Q: What is the target, and where does the binder sit on it?

A: It is a thioesterase from the SAR202 cluster. The binder, a nanobody, is modelled against a surface made mostly of strands. All structures and outcomes here are computed, and none has been measured in an experiment.

Q: Here is the target sequence: MNNNSDQLTRNVTPGLAGEMATIVSEKNRAPHVPVFSTPSLVALFEGASARALEGYLPPGFTSVGFEVNIRHLGPAPIGATVKATSAVSRLDGKKVYFVVEAWCGSKKIGDGTHSRALVPERFGNDKRQL

And here is the starting nanobody: EVQLVESGGGLVQPGGSLRLSCVGSGRIDRIVAMGWYRQAPGQEPEFLARIYLGGFTNYADSVKGRFTISRDLAKSTVYLQMDYLKPEDTAVYYCNALLYERGKEAWGQGTQVTVSS

Predicted complex (target, then binder):
Amino acid sequence: MNNNSDQLTRNVTPGLAGEMATIVSEKNRAPHVPVFSTPSLVALFEGASARALEGYLPPGFTSVGFEVNIRHLGPAPIGATVKATSAVSRLDGKKVYFVVEAWCGSKKIGDGTHSRALVPERFGNDKRQL
Amino acid sequence: EVQLVESGGGLVQPGGSLRLSCVGSGRIDRIVAMGWYRQAPGQEPEFLARIYLGGFTNYADSVKGRFTISRDLAKSTVYLQMDYLKPEDTAVYYCNALLYERGKEAWGQGTQVTVSS
Repeated sequence: MNNNSDQLTRNVTPGLAGEMATIVSEKNRAPHVPVFSTPSLVALFEGASARALEGYLPPGFTSVGFEVNIRHLGPAPIGATVKATSAVSRLDGKKVYFVVEAWCGSKKIGDGTHSRALVPERFGNDKRQL
Repeated sequence: EVQLVESGGGLVQPGGSLRLSCVGSGRIDRIVAMGWYRQAPGQEPEFLARIYLGGFTNYADSVKGRFTISRDLAKSTVYLQMDYLKPEDTAVYYCNALLYERGKEAWGQGTQVTVSS
């Protein structure tokens, strides 16, 4: 299997992409206004990024979020569909960097960058969550 | 710098087809995805389609099934095949490239598509 960072990412190349969508609801709205929340947009970007890596990581490995640097450019109301796309832009050791975009219909409502660190699936098996 | 040049626009009757081309030059090694937007007078730009370097495609619902994005990597060219054109497809069509540097974008100059009887 992989003996270093290059082997962990050997099947991960720039341009590899994924997507994820959600419907805006009371569960993912902003607390003060009835539109899709920024934390939910971040979660959607993370999901699209993980989807882009699906099937390309060595057995026993997954990814966890490392950095998020995004703009929330526009609202999406309750009932609307928000779709996020994510594409690998570069690699840096055990980190994979992504360019992300989000859409409500034909309107871009978010964009930016995200990175994920490749970790063993047993990472976090103990009760060290916060 | 990335430069994009569109071609293939023109006048077409409803129900007809056109194929747009976009040739990229310069720092094309920085491109993560290429795509198409359109803008009619007095309206905001409308996303249409994007093709990522790895082959993944994303289409706006309004054109899904009628428009097909494709590419020729050797020629640094992306295409938009537009079928079953309607008068509401009349717009200036812009090629767009998504760059890996912090999600920056490059834009072409646009090519006019007019769908009219």

How do they meet?

A: Numbering runs sequentially along each chain. The binder's CDR2 covers the target's P14 to E19 stretch and reaches K83, T85, A87 and E101. CDR1 meets target S89, CDR3 lies near target S89, V99 and K108, and the framework touches target W103, S106 and K107.

Q: What does the first round, R50G+F56L+G103A, do?

A: Predicted affinity falls sharply, and no reliable pose emerges. In the parent sequence, CDR2's R50 forms a salt bridge with target E101, F56 rests on target A17, G18 and E19, and CDR3's G103 grazes target V99 and T113. Losing the charge and the ring plausibly hurts, though their effects cannot be separated.

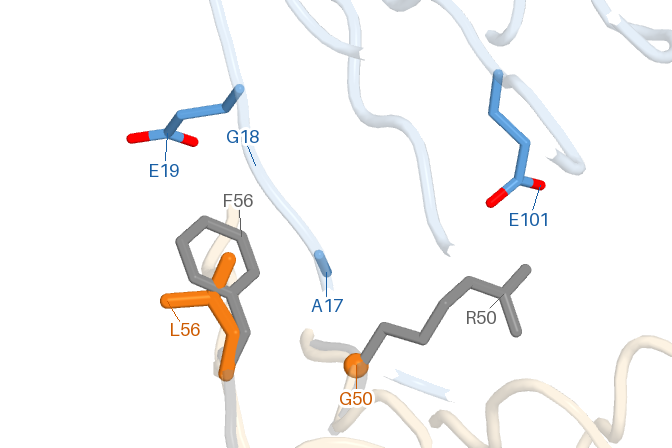
F56L and R50G laid onto the earlier pose near target A17, G18, E19 and E101, with old side chains gray, new ones orange and target residues blue. Here and below, any dashes link polar atoms that lie close in one sampled model; the text counts only contacts that most of the models share.

Q: And V32I+N58R+Y100F?

A: Predicted affinity holds about level. In CDR1, I32 adds target A87 to its S89 contact, and CDR3's F100 adds target P14. In CDR2, R58 trades a hydrogen bond to target K83 and contact with T85 for packing against target W103. Gains and losses may cancel, and the edits are not kept.

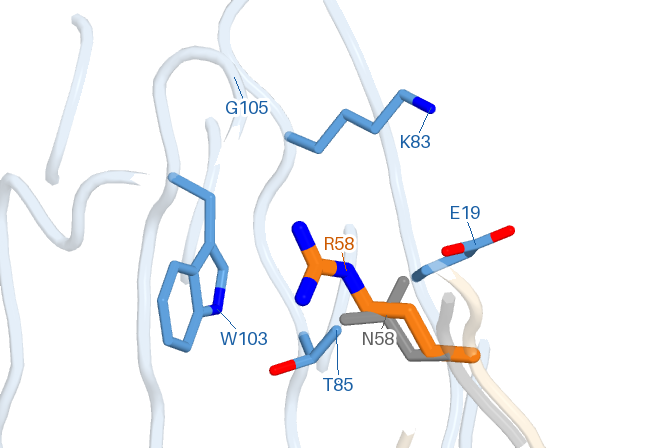
N58R with target K83, T85 and W103.

Q: What about F56Y alone?

A: There is a large fall in predicted affinity. The tyrosine hydrogen-bonds to target E19 but leaves G18. Binder F47 also loses its backbone hydrogen bond with target S106, and binder N58 its packing against target T85, so accommodating the hydroxyl may shift the whole fit.

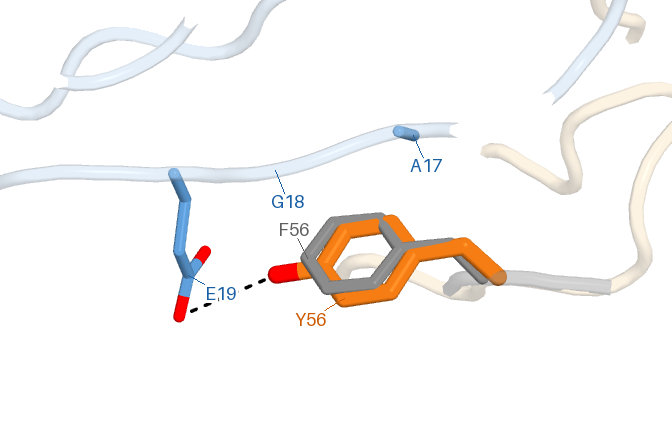
F56Y with target A17, G18 and E19.

Q: How does L98F+G103D fare in CDR3?

A: Predicted affinity falls steeply, leaving no dependable pose. Binder L98 normally sits against target V99 and E101. A ring may crowd that spot, or the aspartate may be repelled by nearby target acids.

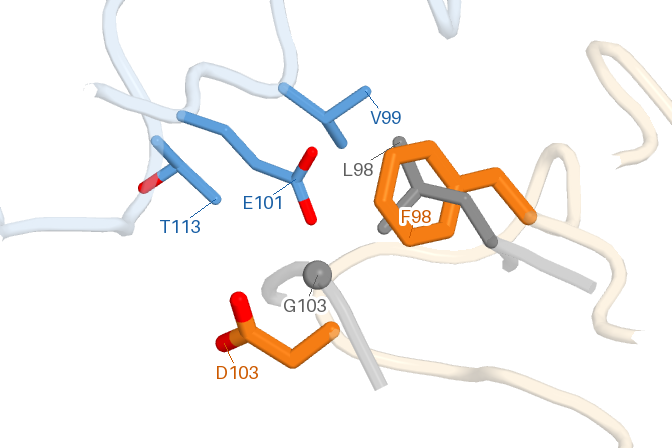
L98F and G103D with target V99, E101 and T113.

Q: And G103V by itself?

A: Predicted affinity is essentially unchanged, so the parent sequence stays. Glycine only brushes the target and valine makes no lasting contact, suggesting that this position contributes little here.

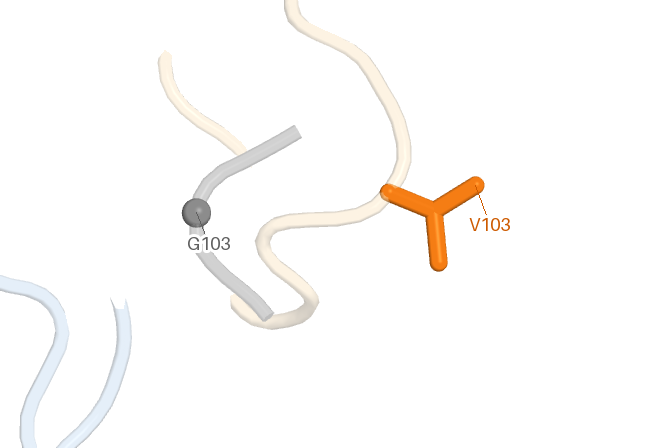
G103V, with the old binder laid onto the new pose.

Q: What happens with G54T+Y59R in CDR2?

A: Predicted affinity falls. Binder G54's backbone hydrogen bond with target G15 gives way to threonine packing against target L16, and R59 loses the tyrosine's faint touch on target K83. The framework loses Y37's contact with target W103 and F47's bond to target S106. Glycine's flexibility may be what allows the backbone pairing.

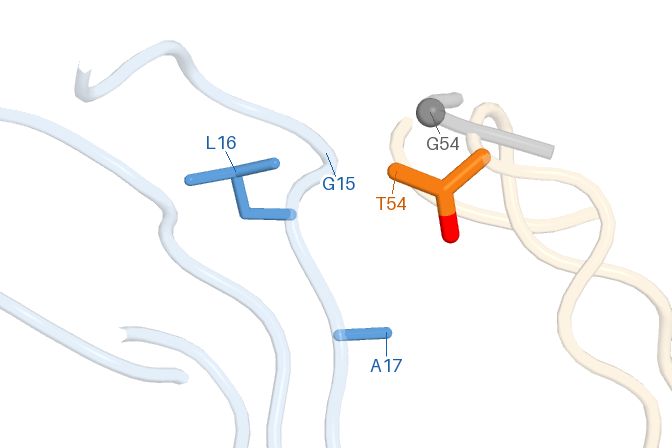
G54T with target G15, L16 and A17.

Q: What comes of L98Y+G103N?

A: Predicted affinity falls a long way, and the binder cannot be placed with confidence. Again a ring replaces the leucine beside target V99 and E101. Crowding is plausible, but both such rounds also alter binder position 103.

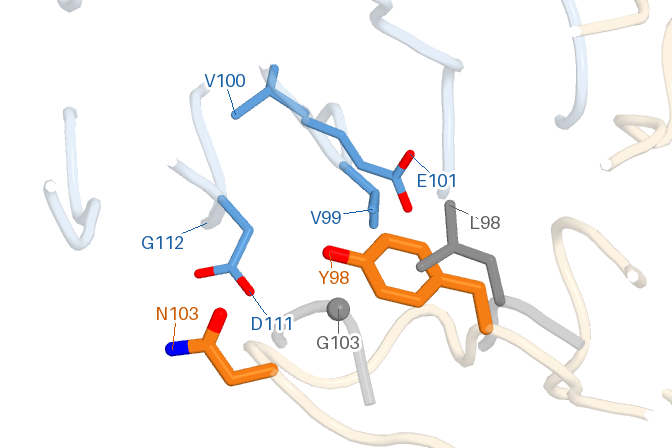
L98Y and G103N with target V99, E101 and D111.

Q: And L53A+G54N+L98R?

A: This round brings a steep fall in predicted affinity, with no trustworthy pose. It shortens CDR2's L53, which rests on target P14 and G15, replaces the backbone-bonding glycine, and puts a charge where leucine meets target V99. Any of these could be responsible.

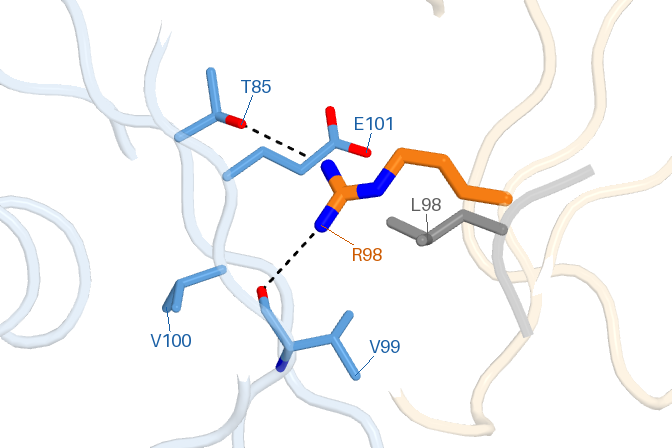
L98R with target T85, V99 and E101.

Q: What does Y52H+E105D give?

A: Predicted affinity falls heavily, and the pose becomes uncertain. CDR2's Y52 ordinarily lies against target A17 and A87 and hydrogen-bonds to T85. CDR3's E105 pairs with target K108, despite the like charges of target E101 and D111 nearby. The shorter replacements may not reach their partners.

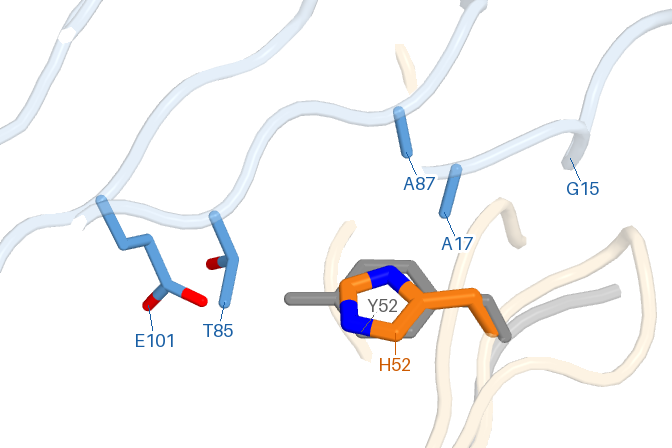
Y52H laid onto the earlier pose near target A17, T85 and A87.

Q: How about A33G in CDR1?

A: Predicted affinity rises, and this becomes the parent sequence. Neither residue makes steady contact with the target, so the contacts do not explain the gain.

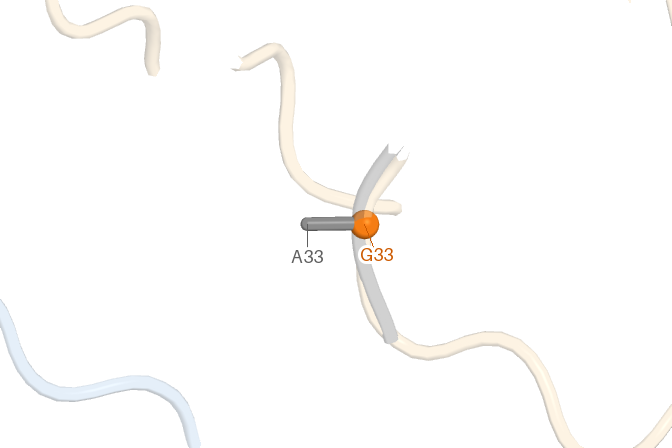
A33G in the binder.

Q: And Y52S on that background?

A: A sharp fall in predicted affinity follows, without a reliable pose. The tyrosine here touches target A17 and A87 and hydrogen-bonds to T85 and E101. Serine keeps a hydroxyl, so this lone edit suggests that the ring's bulk and reach matter.

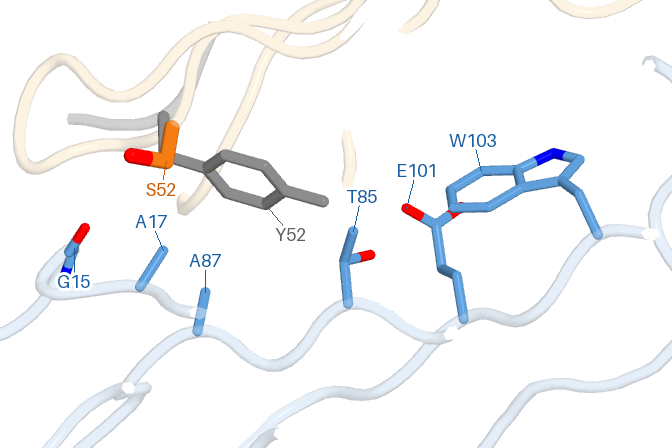
Y52S laid onto the earlier pose near target A17, T85, A87 and E101.

Q: What does Y100K+G103N do?

A: Predicted affinity rises, and both edits carry forward. Binder K100 keeps the contact with target S89, while N103 reaches target R71. Binder R102 gains packing and a hydrogen bond with target N69, although framework E44 loses its salt bridge to target K107. The new polar CDR3 contacts may outweigh that loss, but neither edit can take sole credit.

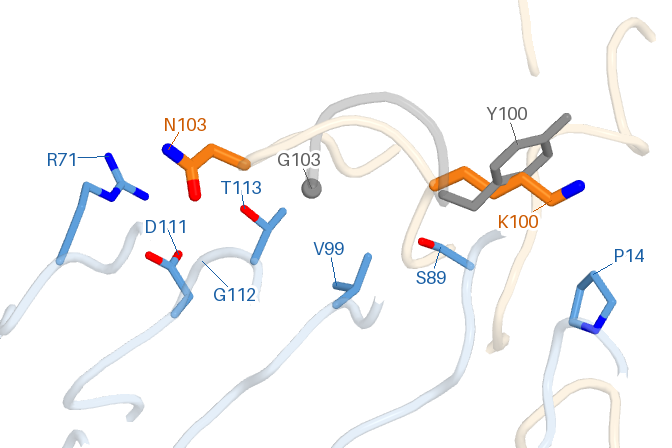
Y100K and G103N with target R71, S89 and V99.

Q: And V32L+L99F+N103G?

A: Predicted affinity rises, giving a new parent sequence. Where valine touches only target S89, L32 also reaches A87 and V99, plausibly filling a hydrophobic patch. CDR3's F99, like the leucine it replaces, only skims target V99, as does the restored G103. CDR3 gives up target R71, N69 and S89, but binder E44 regains target K107 and binder Y52 bonds to target E101. No edit is isolated here.

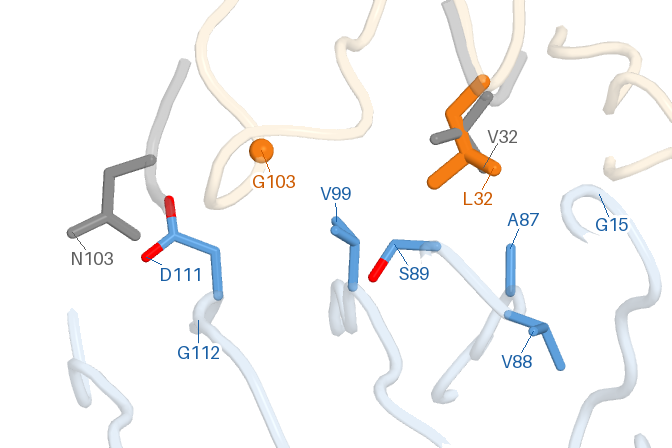
V32L and N103G with target A87, S89 and V99.

Q: What about Y59Q?

A: Predicted affinity hardly moves, and the edit is dropped. Both residues hydrogen-bond to target K83 through their backbone, which may make the side chain unimportant. Binder Y52 loses its bond to target E101 at no evident cost.

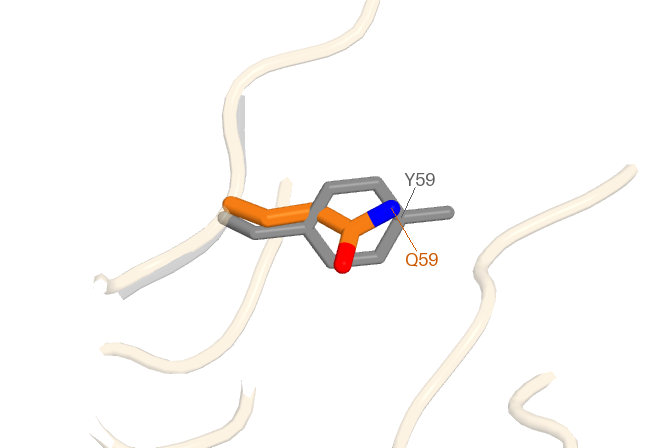
Y59Q in the binder.

Q: How does L32M+R50K turn out?

A: Predicted affinity falls. Binder M32 keeps target S89 but loses A87 and V99, while K50 preserves the salt bridge to target E101. CDR3 regains target S89 and N69, apparently without compensating. Leucine's branched shape or arginine's broader charged group may fit better.

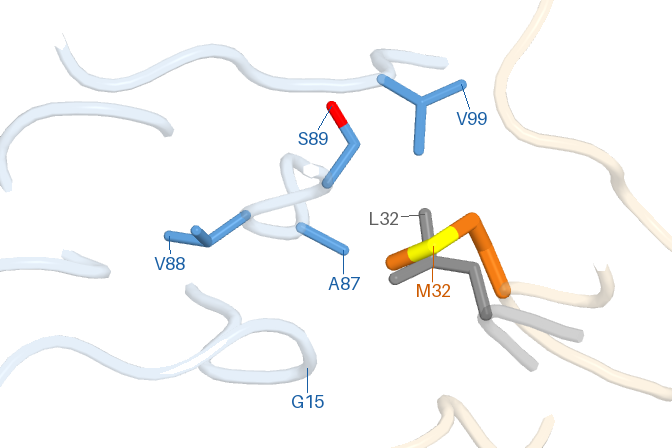
L32M with target A87, S89 and V99.

Q: And G103E+E105P?

A: The result is a fall in predicted affinity. Neither new residue holds a target contact. Removing binder E105 relieves the like-charge pairing with target E101 but sacrifices the bridge to target K108, and proline may also distort CDR3.

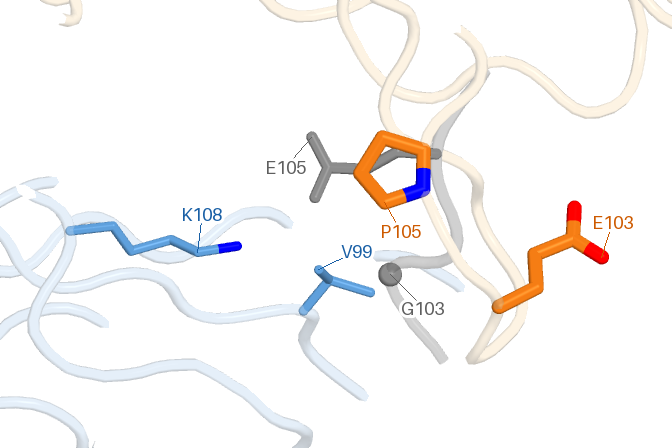
E105P and G103E with target V99 and K108.

Q: Which design comes out best overall?

A: The one carrying V32L+A33G+L99F+Y100K, with a confidently modelled interface and predicted affinity far above the start. Its sequence is: EVQLVESGGGLVQPGGSLRLSCVGSGRIDRILGMGWYRQAPGQEPEFLARIYLGGFTNYADSVKGRFTISRDLAKSTVYLQMDYLKPEDTAVYYCNALFKERGKEAWGQGTQVTVSS

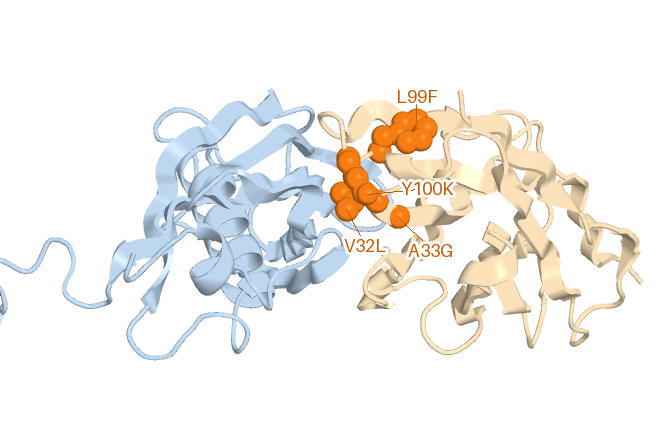
The final complex, with the target pale blue, the binder pale orange and side chains that differ from the start as orange spheres.

Q: What does this target want from a binder?

A: The predictions favor an intact CDR2. The clearest cases are tyrosine at 52, spanning target A17, T85 and A87, and phenylalanine at 56, over target A17 to E19. Combined edits also point to arginine at 50 for target E101, glycine at 54 for target G15, and leucines at 32 and 98 around target V99. Glycine is favored at 33, and the best model retains binder E44 and E105 opposite target K107 and K108, with framework F47 on target W103 and S106.

Binder positions 59, 100 and 103 tolerate some variety. The predictions argue against shrinking 52 or adding a hydroxyl at 56 and, less certainly, against rings or arginine at 98 and removing the salt bridges at 50 and 105.